Engineer: This site on vaccinia virus deoxyuridine 5'-triphosphate nucleotidohydrolase puts positive charges, exposed backbone and greasy side chains close together. How does a 68-residue minibinder satisfy them all?

The target is: MFNMNINSPVRFVKETNRAKSPTRQSPGAAGYDLYSAYDYTIPPGERQLIKTDISMSMPKICYGRIAPRSGLSLKGIDIGGGVIDEDYRGNIGVILINNGKCTFNVNTGDRIAQLIYQRIYYPELEEVQSLDSTNRGDQGFGSTGLR

The starting binder is: MTAIERAYDAAMAVFEKLAGGLDPNDLSEEDLDAIDDARQIFERDANTPEQLEMYERFLEEFERYKNQ

A model of the two together, with the target as the first chain:
């Protein structure tokens, strides 16, 4: 039996005994930590698919986004791709890209990313020849600069 | 001390290690957690001018060391 309500539990499976259950570190955390099920070595400039050995089901109107751990960005590590469609039932993988200067090692049990469940909207699209005028107009290309 | 202030101080201690020459690959799990936690708490809770200034300073340091 499954529940389509956004508030019902997400079900997950550990595919092997190497998997660690996704966890939230605090009630306010945006995502659930994902853990590596294996050891990897990622030389500078390389990328690696990291297996979690976790599979999940999702509510139908959500998708999963694999998001970086902010701290790993200080080691030069970025995430590749990262959209998990609601009907995906396979091993959740995390693509780590080493843009740093040093080899990055992943050990089994390392926290490598977070998974964020996001509700999405599918608007119909209509092509037009011009857009309405706004106060901003077409001035949105540069950095806002304010943070 | 507030939670935001504690998170800020912990994150700044990590940036001080990096400024002092610590290899980023030698950052501990506790160091990474401090950065993760600061980012989350600022995004969730920062709302006063002082807190937003702290957040801006955090982001400046984060971008500095991310881009080295």
């Amino acid at each position: 039996m499954f529940n389509m309500n956004i508030n019902s539990p997400v079900r997950f499976v550990k595919e092997t005994n190497r998997a660690k259950s996704p966890t939230r570190q605090s009630p306010g955390a945006a995502g659930y930590d994902l853990y590596s099920a294996y050891d990897y070595t990622i030389p500078p400039g390389e990328r690696q698919l990291i297996k979690t050995d976790i599979s999940m089901s999702m509510p139908k109107i959500c998708y999963g986004r694999i998001a970086p751990r902010s701290g790993l960005s200080l080691k030069g590590i970025d995430i590749g791709g990262g959209v998990i469609d609601e009907d995906y039932r396979g091993n959740i993988g995390v693509i780590l890209i080493n843009n740093g200067k040093c080899t990055f090692n992943v050990n089994t049990g390392d926290r490598i990313a977070q998974l964020i469940y996001q509700r999405i909207y599918y608007p119909e699209l209509e092509e037009v020849q011009s857009l309405d005028s706004t106060n901003r107009g077409d001035q949105g290309f540069g950095s806002t600069g304010l943070r | 001390m507030t939670a935001i202030e504690r998170a800020y101080d912990a994150a700044m201690a990590v940036f001080e290690k990096l400024a002092g020459g610590l290899d980023p690959n030698d950052l501990s799990e506790e160091d990474l957690d401090a950065i993760d936690d600061a980012r989350q708490i600022f995004e969730r809770d920062a709302n006063t001018p002082e807190q937003l200034e702290m957040y801006e300073r955090f982001l400046e340091e984060f971008e500095r060391y991310k881009n080295q």

Analyst: Every structure and outcome here is a prediction, not a measurement. Initially, the binder's second helix sets E29, D33 and D36 against target R69, with E29 and D33 also reaching target R111. Binder L27, L32, I35 and F62 surround the target's short S70–K75 helix.

Engineer: Is the L27K, R39Y, K66T variant worse at binding than the start?

Analyst: Yes, it is predicted to be far worse. Originally, binder loop residue L27 rests on target L74 and makes a backbone hydrogen bond to target K75, while binder R39 and K66 meet target S70 and S73, respectively. The variant has no reliable placement. A charge beside target L74 may be costly, but no swap is isolated.

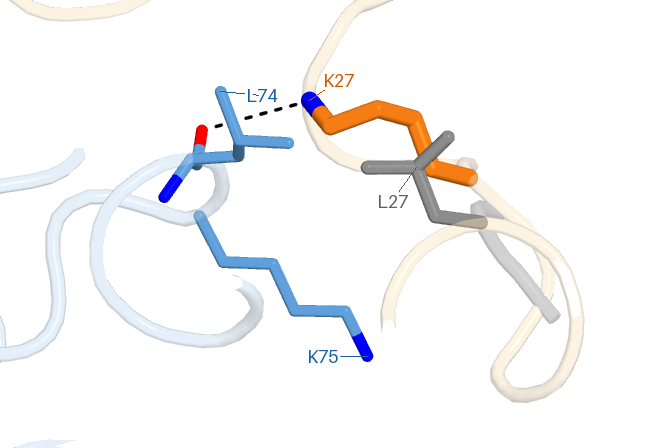
Binder L27K near target L74 and K75, with the old side chain gray, the new one orange and target residues blue. Only one of the repeated predictions is pictured each time, with dashes for its possible hydrogen bonds; the text counts only contacts that most of the models share.

Engineer: Does binding get worse or better with P24W and D36W?

Analyst: Far worse, by prediction, with no dependable bound structure. Binder P24 only grazes the target, but D36 forms a salt bridge with target R69 and hydrogen bonds to the target's S70 and G71 backbone. Tryptophan cannot reproduce that carboxylate chemistry, a likely reason.

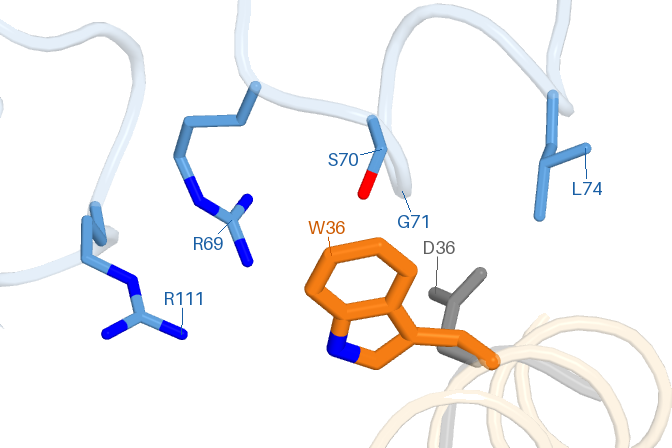
Binder D36W with target R69, S70, G71, L74 and R111, the old binder overlaid on the new pose.

Engineer: Do F42L and E56R compromise binding relative to the running best?

Analyst: No, they are a predicted improvement and carry forward. These positions, in the binder's second and third helices, make no lasting target contact before or after, so contacts don't explain the gain.

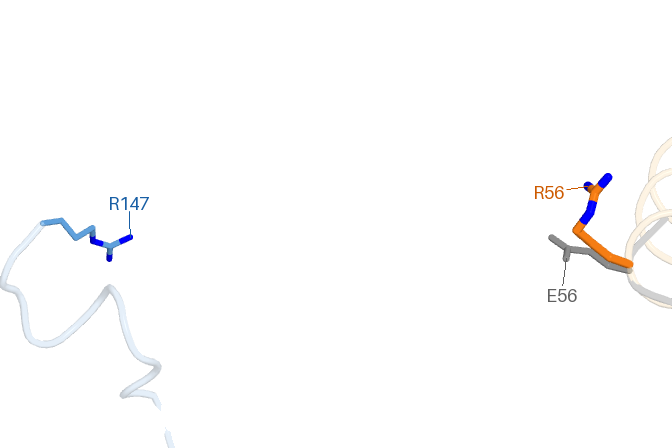
Binder E56R with target R147.

Engineer: P24A with F62H: keep or toss, binding-wise?

Analyst: Either; predicted binding is about the same, so the running best stands. In the binder's third helix, F62 lies against target S70, S73 and L74. Histidine keeps the S70 and L74 contacts and adds a hydrogen bond to the S70 backbone, perhaps offsetting lost packing. Binder position 24 stays peripheral.

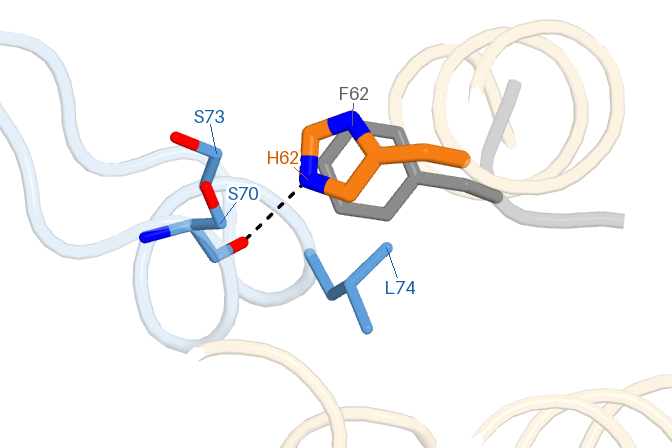
Binder F62H with target S70, S73 and L74.

Engineer: How would you characterise the impact of P24A, I41T and F62H on the bound state?

Analyst: Its modelled stability is essentially unaltered, and none is adopted. Binder H62 repeats its backbone hydrogen bond, while position 41 in the second helix has no sustained target contact as isoleucine or threonine.

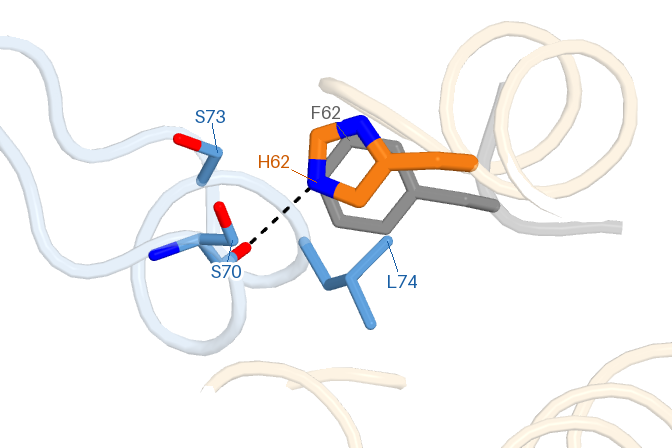
Binder F62H in this variant, beside target S70, S73 and L74.

Engineer: Is the D33Q, R44Y, Q68D variant an improvement over the running best?

Analyst: No, it's a large predicted step backward, with no trustworthy placement. Binder D33 pairs with target R69 and R111, whereas binder R44 and Q68 only brush the surface. Glutamine removes that negative charge and lengthens the side chain; either could matter, as could the other swaps.

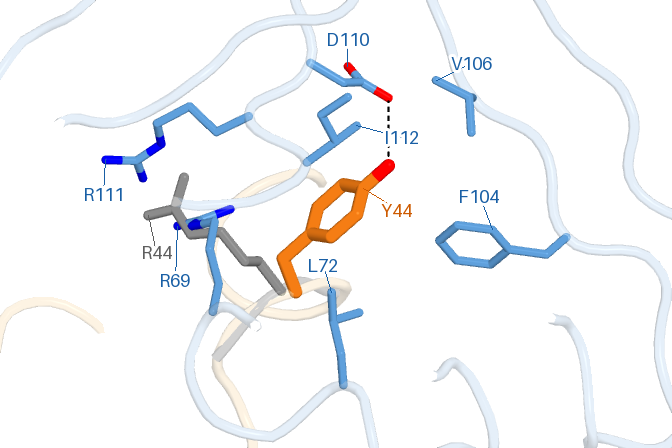
Binder R44Y with target residues including R69, L72 and R111, the old binder overlaid on the new pose.

Engineer: Is the D33N, R64Y, Y65W variant worse at binding than the running best?

Analyst: No, it is predicted to be slightly better, and all three stay. Binder N33 replaces the salt bridges with hydrogen bonds to the same arginines, suggesting that aspartate's length matters more here than its charge. Binder position 64 still has no stable contact and 65 still skims target L74, so credit is unassigned.

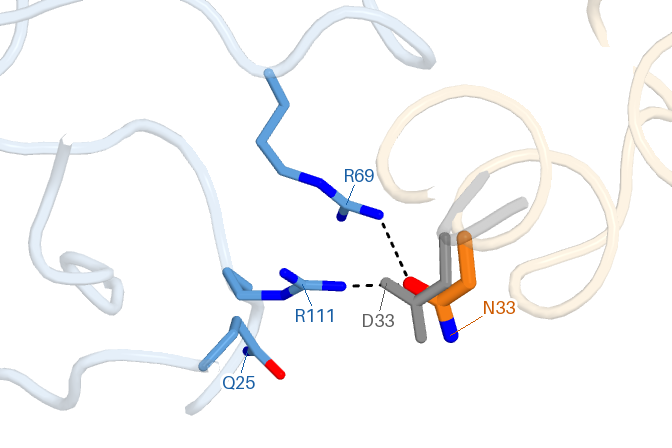
Binder D33N with target Q25, R69 and R111.

Engineer: Does binding get worse or better with N25Y, D36S and E61Q?

Analyst: Far worse, the prediction says, and the bound arrangement is uncertain. Beforehand, binder N25 touches target C102 and binder E61 has no regular partner. Binder D36 by now bridges both target arginines while holding the backbone. Serine is shorter and neutral, so losing that network is again a plausible cause.

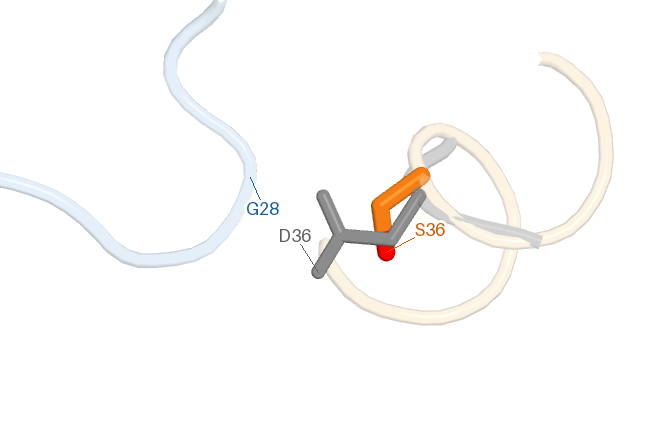
Binder D36S with target G28, the old binder overlaid on the new pose.

Engineer: Do N25D and R39M compromise binding?

Analyst: Yes, they severely compromise predicted binding. The binder loop gains an acid where it meets target C102, and the second helix loses a positive charge over target S70. No convincing complex emerges to show which matters.

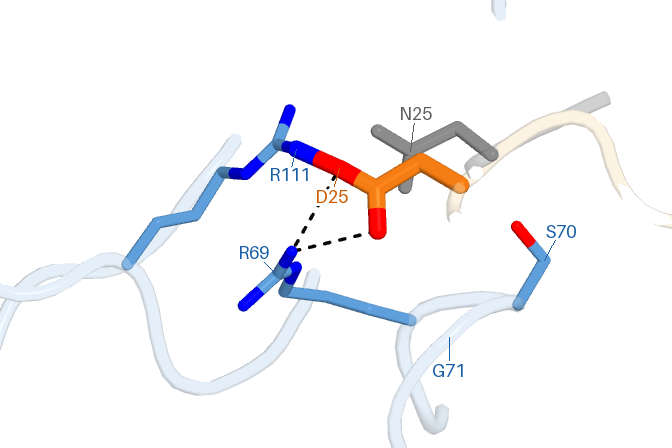
Binder N25D with target R69, S70, G71 and R111, the old binder overlaid on the new pose.

Engineer: N25E with R44Q: keep or toss?

Analyst: Toss; predicted binding worsens. Binder E25 still touches target C102. Binder R44, however, hydrogen-bonds to target S26 and rests on target G28, while the shorter glutamine only grazes that loop. Binder L27 also loses its backbone bond. New bonds from binder D37 and Q40 apparently don't compensate.

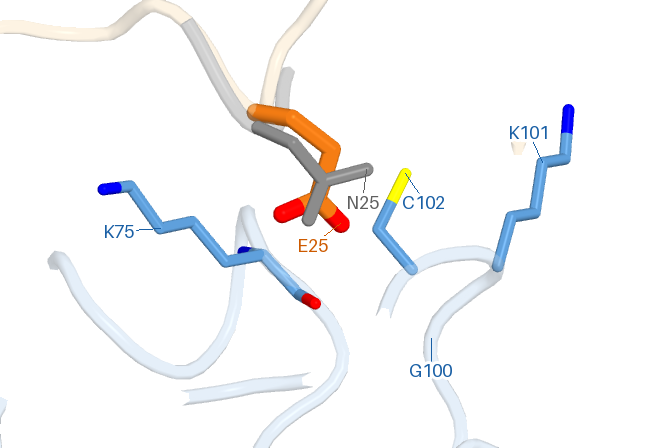
Binder N25E with target K75, G100, K101 and C102.

Engineer: What is the impact of F62Y, W65Y and K66R on the bound state?

Analyst: It is predicted to be strongly destabilised. All three sit in the binder's third helix, where F62 and K66 share target S73 and binder W65 skims target L74. Larger side chains at 62 and 66 might crowd that spot, but there is no reliable structure to check.

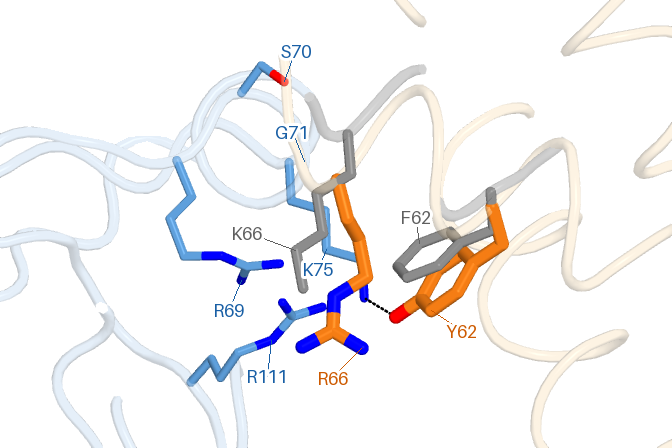
Binder K66R and F62Y with target R69, S70, G71, K75 and R111, the old binder overlaid on the new pose.

Engineer: Is the P24A, E43T, F62Y variant an improvement?

Analyst: No, it's predicted to be on par, so the running best stays. Like histidine, binder Y62 touches target S70 and L74 and hydrogen-bonds to the S70 backbone. Binder A24 and T43 make only glancing contact. Tyrosine can therefore fit, which shifts suspicion in the previous round toward K66R or the combination.

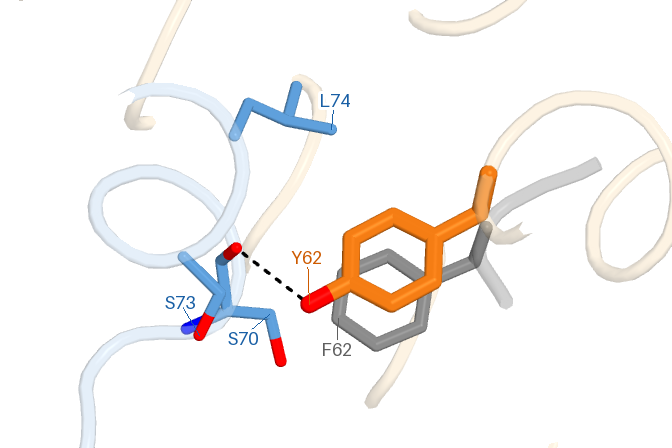
Binder F62Y with target S70, S73 and L74.

Engineer: Is the Q40D, E60R variant worse at binding than the running best?

Analyst: No, it is computed to be slightly better, and both carry forward. Binder position 40 gives up a hydrogen bond to target S26 and packing against target A29, while binder R44 gains a bond to the target's G28 backbone. The shorter acid may help position that arginine. Binder position 60 has no persistent contact either way.

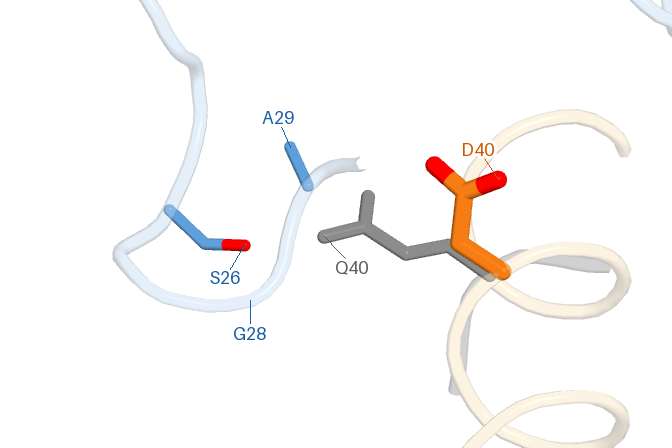
Binder Q40D with target S26, G28 and A29.

Engineer: Does binding get worse or better with L32V and N67R?

Analyst: Slightly better, by prediction, so both are kept. Binder L32 touches target R69, G71, L72 and K75; valine retains only G71 and L72. Binder D36 now nestles against target R69, perhaps because valine leaves room. Binder position 67 has no firm contact before or after, though its contribution can't be excluded.

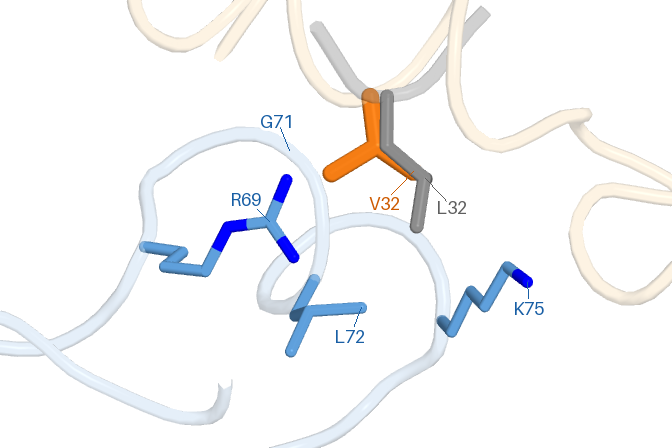
Binder L32V with target R69, G71, L72 and K75.

Engineer: Do L27W and N33D compromise binding?

Analyst: Yes, predicted binding falls sharply. Binder D33 regains its salt bridges. Binder W27 lies on target L74 and K75 but loses the backbone bond to K75, and binder K66 leaves target S73. Since aspartate is tolerated in earlier rounds, the bulky tryptophan is the likelier cause.

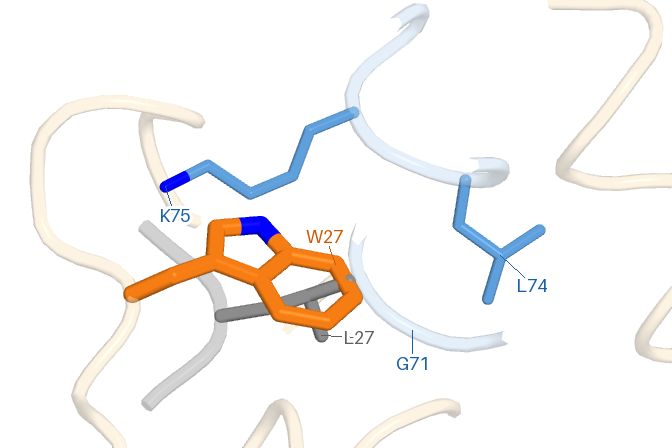
Binder L27W with target G71, L74 and K75.

Engineer: R39A with K66L: keep or toss?

Analyst: Either; expected binding hardly changes, and the running best stands. Binder A39 gives up most contact with target S70, while binder L66 keeps target S73 and adds target L74. That hydrophobic gain may balance the loss, or neither may matter much.

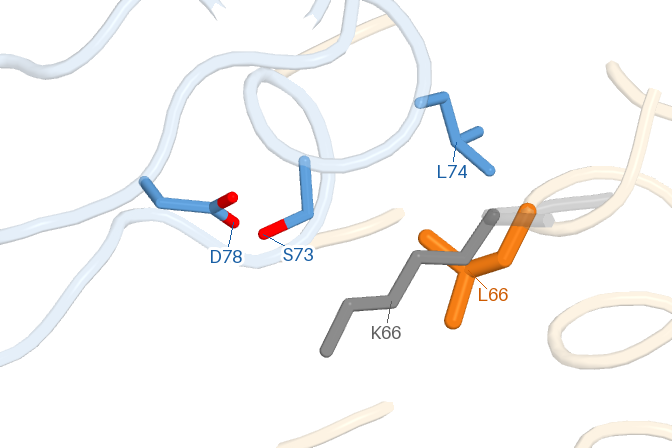
Binder K66L with target S73, L74 and D78.

Engineer: Which design is best overall?

Analyst: The one carrying L32V, D33N, Q40D, F42L, E56R, E60R, R64Y, Y65W and N67R. It is predicted to bind far better than the start, with moderate confidence in its interface.

Its sequence is: MTAIERAYDAAMAVFEKLAGGLDPNDLSEEDVNAIDDARDILERDANTPEQLEMYRRFLREFEYWKRQ

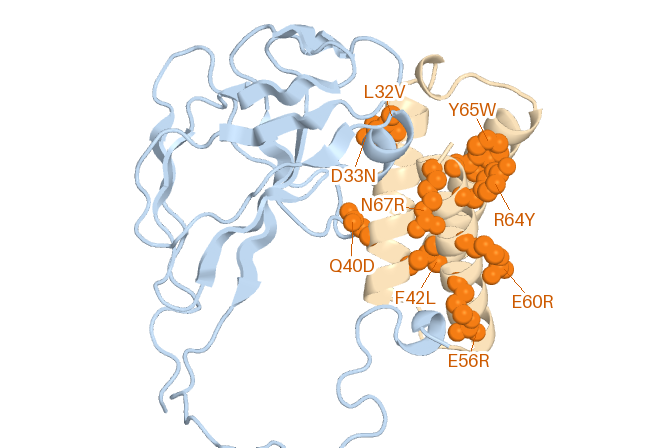
The final complex, with the target pale blue, the binder pale orange and side chains differing from the start as orange spheres.

Engineer: What does this target want from a binder?

Analyst: The predictions favor a polar cluster facing target R69 and R111: binder E29, a short asparagine or aspartate at 33, and D36, which also holds the target's S70–G71 backbone. Along the target helix, they favor modest hydrophobic side chains at binder 27, 32 and 35, and a ring at 62, where phenylalanine, histidine and tyrosine can all fit. Binder R44 reaches the target's G28 loop, while binder 39 and 66 tolerate alanine and leucine together.

They disfavor replacing binder D36 or R44, putting charge or bulk at 27, or lengthening 33, and every variant replacing binder N25 fares worse. Because the swaps come in groups, each of those cautions is an inference.